# Mutating an antibody Fv against a Kribbella MarR family transcriptional regulator

Target, whose residues carry no prefix: MFGNLTFALAMVGGSARARVDEVLSEYGIGIRGLGVLAHIAAEPDLSYSALARRSNVTVQTMTASIKTLQNGGFIAPRDPTRAGRAARLLLTPHGARTLAAVDEAVAGMSDTWLSLEAEERGTLAALLGKILRATVERAS

Starting Fv, with heavy (H:) and light (L:) chains each numbered sequentially: VH: EVQLVESGGGLVKPGGSLKLSCAASGFKFSSYIMSWVRQTPEKRLEWVATIFPDGGYKSYPDSVKGRFTISRDNAKNTLYLQMSSLRSEDTAMYYCARGRGSRAYWGQGTLVTVSS VL: DIEMTQSHKFMSTSVGDRVSITCKASQDVDGLLAWYQQKPGQSPKLLLYSVSSRHTGVPDRFTGSGSGTDFTFTISSVNAEDLAVYYCQQSDAGIYTFGGGTKVEIK

The predicted pose of the binder on its target:
Amino acid sequence: MFGNLTFALAMVGGSARARVDEVLSEYGIGIRGLGVLAHIAAEPDLSYSALARRSNVTVQTMTASIKTLQNGGFIAPRDPTRAGRAARLLLTPHGARTLAAVDEAVAGMSDTWLSLEAEERGTLAALLGKILRATVERAS
Amino acid sequence: EVQLVESGGGLVKPGGSLKLSCAASGFKFSSYIMSWVRQTPEKRLEWVATIFPDGGYKSYPDSVKGRFTISRDNAKNTLYLQMSSLRSEDTAMYYCARGRGSRAYWGQGTLVTVSS
Amino acid sequence: DIEMTQSHKFMSTSVGDRVSITCKASQDVDGLLAWYQQKPGQSPKLLLYSVSSRHTGVPDRFTGSGSGTDFTFTISSVNAEDLAVYYCQQSDAGIYTFGGGTKVEIK
């Protein structure tokens, strides 16, 4: 069972996702919304279509998500007079605090990774990143 | 044990004002997001306001925005809802809730009736 | 605003029966879907969050499923104490809307 990489990933990934969902539910943000905040924080001038591509959703879905996050006070147009178009987006103080709080809460999930040394965690993260990149290239 | 006790409800005329209070105990009030949720006579549940722990962020649905103000006094462990320009459709049981609604602990409620 | 629709206002059932309540959102709610129970004379109580996660102390007979815009709440074997109104709630981006509620009546 645990020697099978696919099954092991399914089991560990399911446990990790449940913990992330528990944290996210307390902040009123879902995994897609969190991803949008993270992308805006890293690259403030992303277009709606670039955000949609990075989130693997349609531009229509991303537009709805952005409107919901704006209404929730998480993000805002950089220039308040240019809303609704290819408006550039930035995190509000509320959005930035939420992203930071979620990052800290997820990092505090040490029980999941306590059995791994720091070097092993780094190696695992790199391998997961490699798999994730290849998966994105195939799906698109 | 967590306790949330709402007060300040009553009968008020349309266009009037009312301030609700919620006394909190049994937890570190200053660390929690707090909300108000109401239940109409038709038993519909409607979110009314949310305030973050330090009071630095507040949010409201369009139906009450500009008329209702949520506030908190962390030194007194008390949550408030200032309501103004009240309408008959604001008649409801008003609940104080700890948390953002999806994982909230709710009080028992205080009744607000807006009638001529 | 995101609208939450519960198509059935009432459901009549018997002790031991299976009951399923549906909830439809007007847009994808990013998995931020909860179910509340309100017994007569009481405030609402959380049963499920994040679609299917049970709140502490909630019995196994209460389950949730669904994704995107379509969600189902199920009581696998109804008890007499389950006489209540059940509400779905979405909380995407801190903007909360509730379904109209479904009253489960015990014959």

All structures and binding effects described here are computed predictions, not measurements.

## Round 1: L:Leu32 to Tyr

Is the L:Leu32 to Tyr variant predicted to bind more tightly than the starting design?

No, far less tightly. In CDR-L1, the leucine rests on the target loop at Gly28, Ile29 and Gly30. With tyrosine, no reliable complex emerges, perhaps because the larger ring cannot fit so close to the backbone. The starting design remains the template, the best design so far.

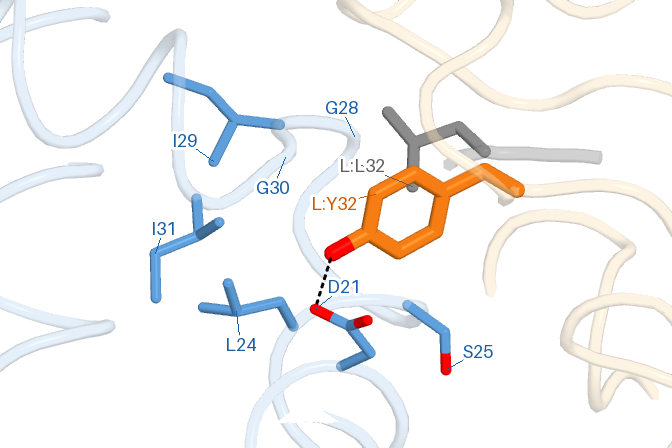
L:Leu32 to Tyr, with the old side chain gray, the new one orange, and target residues including Gly28, Ile29 and Gly30 blue. Throughout, dashed lines are the polar contacts of just the one model drawn; only those that persist from model to model count as bonds in the text.

## Round 2: H:Tyr32 to Phe, H:Pro53 to Met, L:Asp92 to Asn

Would these three mutations make predicted binding worse or better?

Better. Neither heavy-chain position contacts the target steadily, before or after. In CDR-L3, L:Asp92 lies against Thr68, whereas the neutral asparagine only grazes Thr68 and Gly28. Elsewhere, L:Asp30 gains a salt bridge with Arg32 and L:Ser50 a hydrogen bond to the Asp21 backbone, while H:Arg103 lets go of Glu22 and Ser25. No mutation can be credited individually, and all three enter the template.

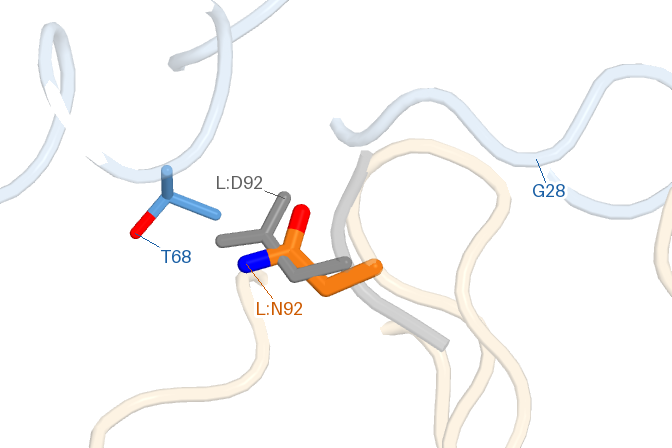
L:Asp92 to Asn, with target Gly28 and Thr68.

## Round 3: H:Phe52 to Ile, L:Leu32 to Pro

If the binder carried this pair, would its modelled binding get stronger?

No, it would weaken sharply. In the template, H:Phe52 leans on His94 and Arg97, and L:Leu32 covers Ser25 and Gly28 through Gly30. The variant cannot be placed with confidence. Losing the aromatic ring, distorting CDR-L1 with proline, or both could be responsible.

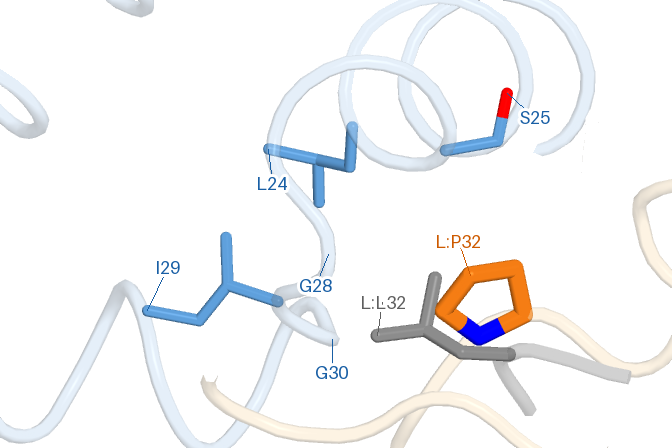
L:Leu32 to Pro, with target Leu24, Ser25 and Gly28 through Gly30.

## Round 4: H:Tyr57 to Arg

Is the H:Tyr57 to Arg variant expected to bind more tightly than the template?

No, less tightly. This CDR-H2 tyrosine sits against His94 and hydrogen-bonds to the Gly72 backbone. Arginine does neither and merely brushes Gly73. H:Arg103 regains its Glu22 salt bridge, but L:Ser50 loses its bond to Asp21. A ring probably suits the surface of His94 better than a flexible, charged chain.

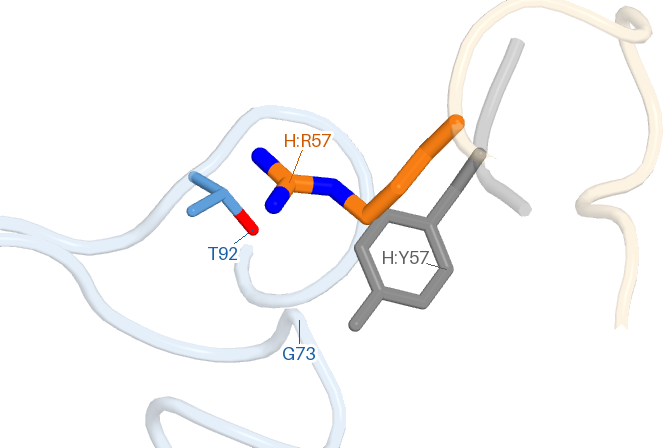
H:Tyr57 to Arg, with the old binder laid onto the new pose near target Gly73 and Thr92.

## Round 5: H:Gly101 to Ser, L:Asp30 to Thr

Hypothetically, would these mutations make the binder worse or better?

Far worse, by prediction, with no dependable pose. In the template, H:Gly101 bonds backbone to backbone with Glu26. L:Asp30 forms a salt bridge with Arg32 and hydrogen-bonds to the Arg32 and Gly33 backbone at the start of a helix, where negative charge is generally welcome. Threonine lacks that charge, and serine may restrict CDR-H3, but their effects cannot be separated.

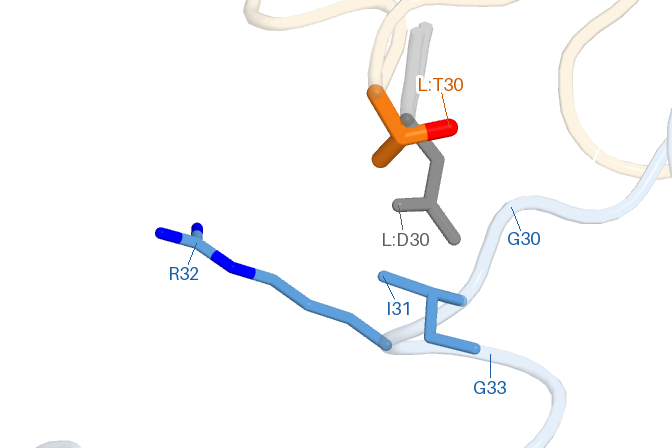
L:Asp30 to Thr, with target Gly30, Ile31, Arg32 and Gly33.

## Round 6: H:Tyr57 to His, L:Ile95 to Leu

With these two mutations, would predicted binding get stronger?

Yes, it would. Histidine gives up the hydrogen bond to Gly72 but, unlike arginine, keeps a ring against His94, suggesting that the ring matters more than the bond. L:Leu95 covers Asn71 and Gly72 just as isoleucine does. The contacts do not explain the gain, and both mutations join the template.

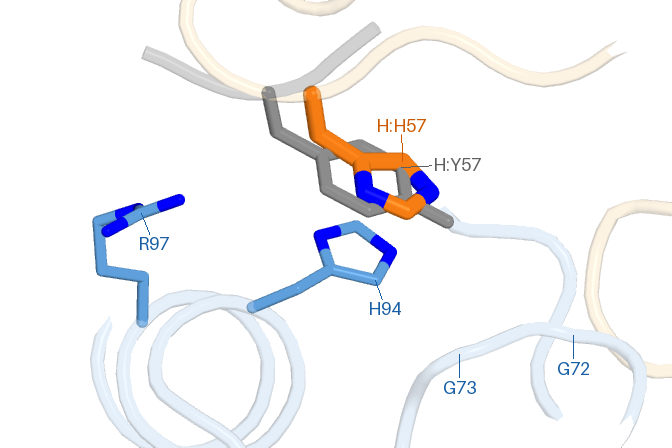
H:Tyr57 to His, with target Gly72, Gly73, His94 and Arg97.

## Round 7: H:Phe52 to Asp, H:Gly101 to Asn

Does this variant bind more tightly than the template in the predictions?

No, less tightly. H:Asp52 trades the ring's contact with His94 for a salt bridge with Arg97. H:Asn101 engages Glu26, where glycine only skims Ser25, but its neighbours H:Arg100 and H:Ser102 lose hydrogen bonds to Tyr27 and Ser25, respectively. The new polar contacts may not repay these losses and the cost of shedding water.

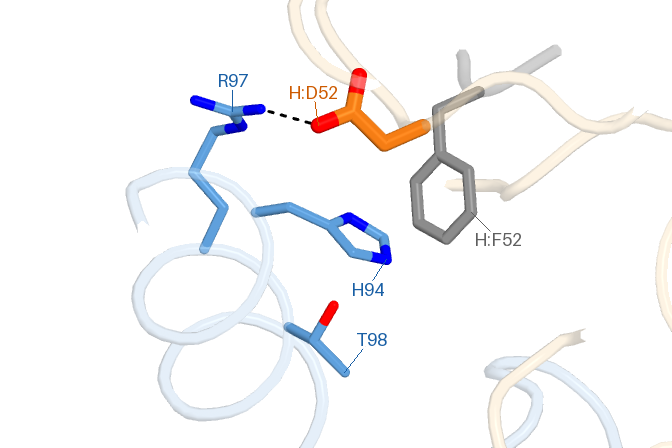
H:Phe52 to Asp, with target His94, Arg97 and Thr98.

## Round 8: H:Arg103 to Thr, L:Gly94 to Ala, L:Leu95 to Met

Would this trio leave computed binding worse or better?

Much worse. L:Ala94 keeps the backbone bond with Gly28, and L:Met95 still meets Asn71 and Gly72. Threonine, however, forfeits the salt bridge from H:Arg103 to Glu26, and H:Ser102 loses its bonds to Ser25 and Glu26. A loosened CDR-H3 is a plausible, unproven cause, despite a new salt bridge between H:Asp54 and Arg97.

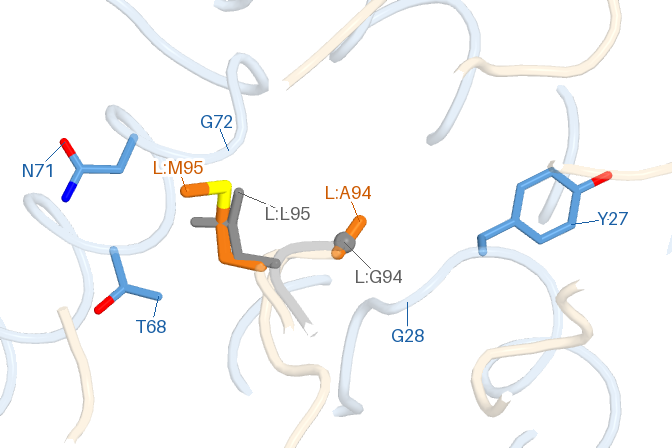
L:Leu95 to Met and L:Gly94 to Ala, with target residues including Gly28, Asn71 and Gly72.

## Round 9: H:Arg100 to Leu

If the binder carried H:Arg100 to Leu, would binding be expected to strengthen?

Yes, it would. The arginine lies along Glu26, Tyr27 and Gly28 and bonds to the Tyr27 backbone, while leucine makes no lasting contact. The gains appear nearby: H:Ile33 settles against Tyr27, and H:Ser102 adds hydrogen bonds to Ser25 and Glu26. Removing the long, charged side chain may let these residues seat better. The template takes this mutation.

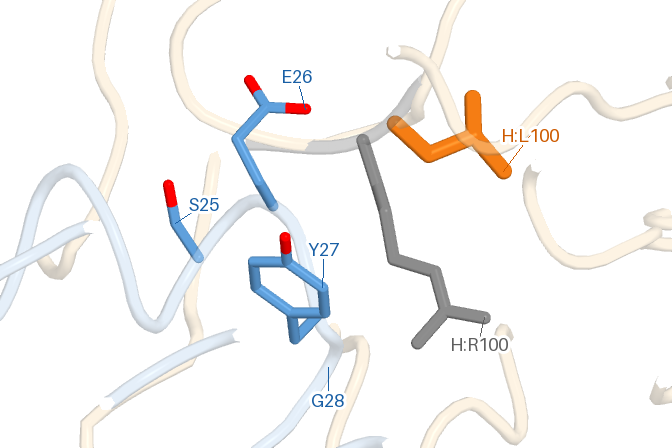
H:Arg100 to Leu, with target Ser25 through Gly28.

## Round 10: H:Ser102 to Tyr, L:Leu32 to Tyr, L:Gly94 to Tyr

Is this triple variant modelled to bind more tightly than the template?

No, far less tightly. H:Tyr102 touches Asp21, Glu22 and Ser25 without the serine's hydrogen bonds. L:Tyr32 bonds to Asp21 and the Ile31 backbone but leaves Ser25, Gly28 and Ile29. L:Tyr94 reaches Gly72 and Phe74 but loses the backbone bond with Gly28. The binder shifts position, which suggests too much bulk for the original fit.

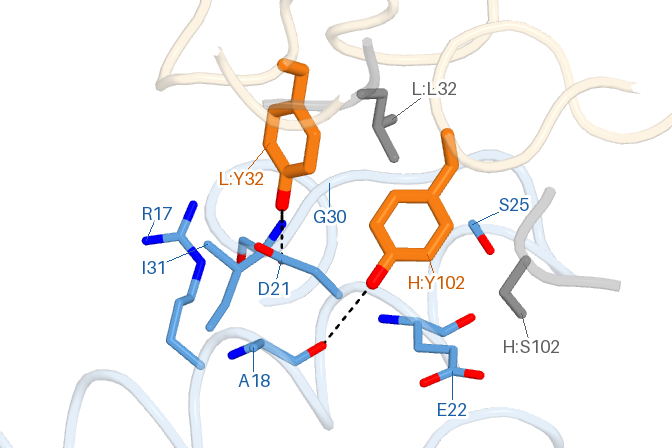
L:Leu32 to Tyr and H:Ser102 to Tyr, with target residues including Asp21, Glu22, Ser25 and Ile31.

## Round 11: H:Arg103 to Asn, L:Leu32 to Asn

Would these asparagines make predicted binding worse or better?

Far worse. H:Asn103 retains the arginine's contacts with Glu26 and adds a hydrogen bond. L:Asn32, though, only skims the stretch from Ser25 to Gly30 that leucine covers. Lost nonpolar packing there is the likelier cause, although neither mutation is tested alone.

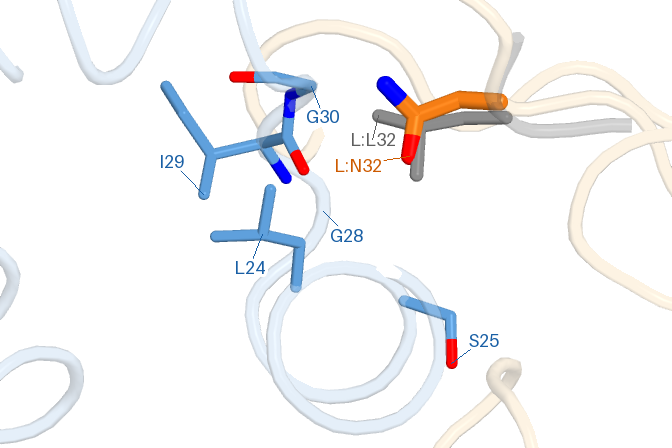
L:Leu32 to Asn, with target Leu24, Ser25 and Gly28 through Gly30.

## Round 12: H:Lys28 to Thr, H:Arg103 to Lys

If the binder carried both mutations, would computed binding get stronger?

No, it would stay about the same. Neither H:Lys28 nor its replacement engages the target. H:Lys103 lacks the arginine's backbone bond to Glu26 but still lies against that residue, so a similarly long, positive side chain seems adequate. The template is unchanged.

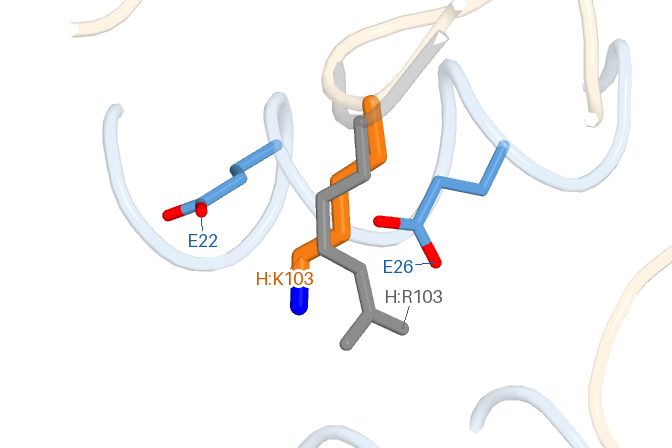
H:Arg103 to Lys, with target Glu22 and Glu26.

## Round 13: H:Lys28 to Thr

Does H:Lys28 to Thr alone give tighter predicted binding than the template?

No, about as tight. This CDR-H1 position has no steady contact with either side chain, which probably explains its indifference. The result also suggests that the previous round hides no cancelling effects. The mutation is not kept.

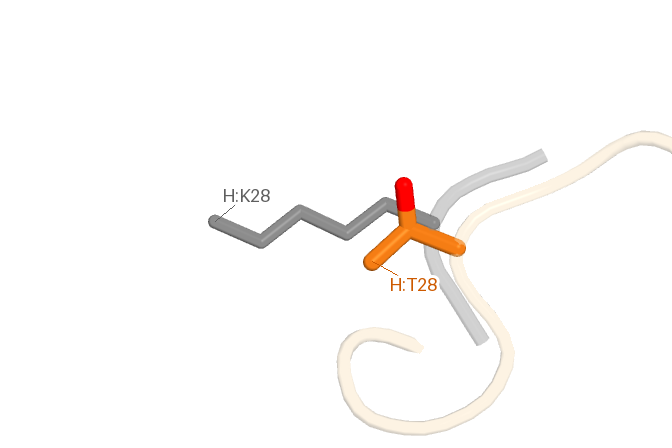
H:Lys28 to Thr, with no target residue close enough to draw.

## Round 14: H:Lys28 to Thr, H:Arg103 to Lys, L:Val51 to Ile

Would this combination make modelled binding worse or better?

Neither, to any clear degree. H:Lys103 here preserves both the packing and the backbone bond with Glu26. H:Thr28 and, in CDR-L2, L:Ile51 stay out of steady contact, like the residues they replace. The template stands.

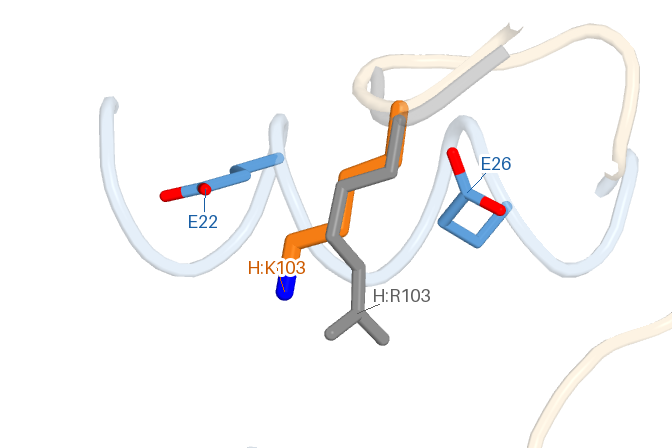
H:Arg103 to Lys, beside target Glu22 and Glu26.

## Round 15: H:Lys58 to Ser, H:Arg103 to Lys

With this pair, would binding be expected to get stronger?

No, it would remain much the same. Neither H:Lys58 nor serine in its place holds the target, and H:Lys103 reproduces the arginine's contacts with Glu26. H:Asp54 gains a salt bridge with Arg97 without evident benefit, and neither mutation is kept.

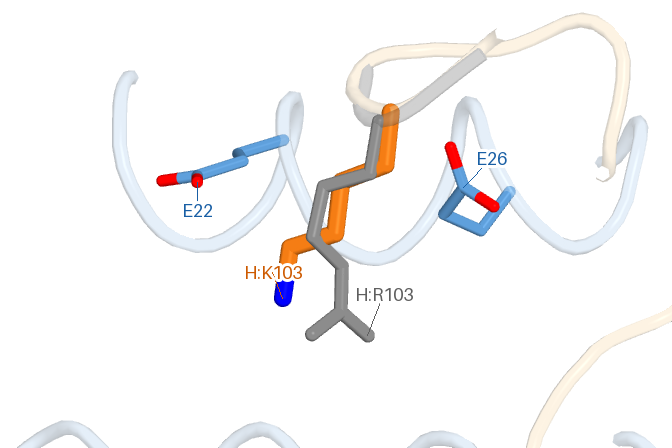
H:Arg103 to Lys, shown with target Glu22 and Glu26.

## What this target wants from a binder

The best design carries H:Tyr32 to Phe, H:Pro53 to Met, H:Tyr57 to His, H:Arg100 to Leu, L:Asp92 to Asn and L:Ile95 to Leu. It is predicted to bind far better than the start, with a confidently modelled interface.

Its sequence: VH: EVQLVESGGGLVKPGGSLKLSCAASGFKFSSFIMSWVRQTPEKRLEWVATIFMDGGHKSYPDSVKGRFTISRDNAKNTLYLQMSSLRSEDTAMYYCARGLGSRAYWGQGTLVTVSS VL: DIEMTQSHKFMSTSVGDRVSITCKASQDVDGLLAWYQQKPGQSPKLLLYSVSSRHTGVPDRFTGSGSGTDFTFTISSVNAEDLAVYYCQQSNAGLYTFGGGTKVEIK

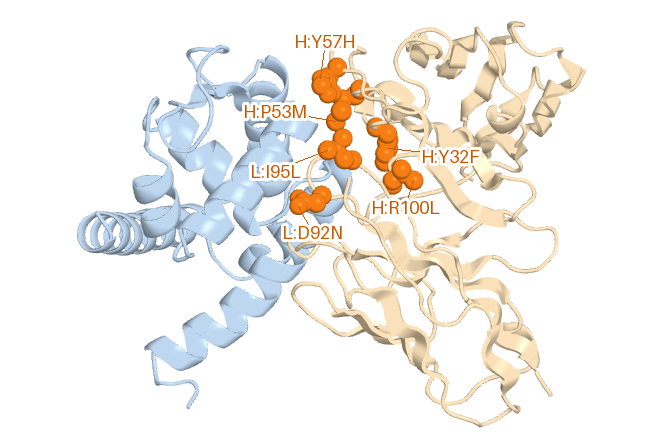
The final complex, with the target pale blue, the binder pale orange and the mutated side chains as orange spheres.

The predictions favor a close fit around the target's Gly28 to Gly30 loop: nonpolar L:Leu32 on top of it, small L:Ala93 and L:Gly94 bonding to its backbone, and acidic L:Asp28 and L:Asp30 beside Arg32. In CDR-H3, they favor small, polar H:Ser102 at Ser25 and Glu26, H:Arg103 or lysine against Glu26, and H:Leu100 over arginine. Nonpolar H:Ile33, H:Phe52 and H:Met53 gather at Tyr27, the rings of H:Phe52 and H:His57 meet His94, and L:Leu95 covers Asn71 and Gly72.

The predictions most directly disfavor L:Leu32 to Tyr and H:Tyr57 to Arg. Combined mutations also caution against proline or asparagine in place of L:Leu32, enlarging H:Gly101, H:Ser102 or L:Gly94, and removing the charge of L:Asp30 or the ring of H:Phe52. Overall, they favor preserving snug packing over adding salt bridges.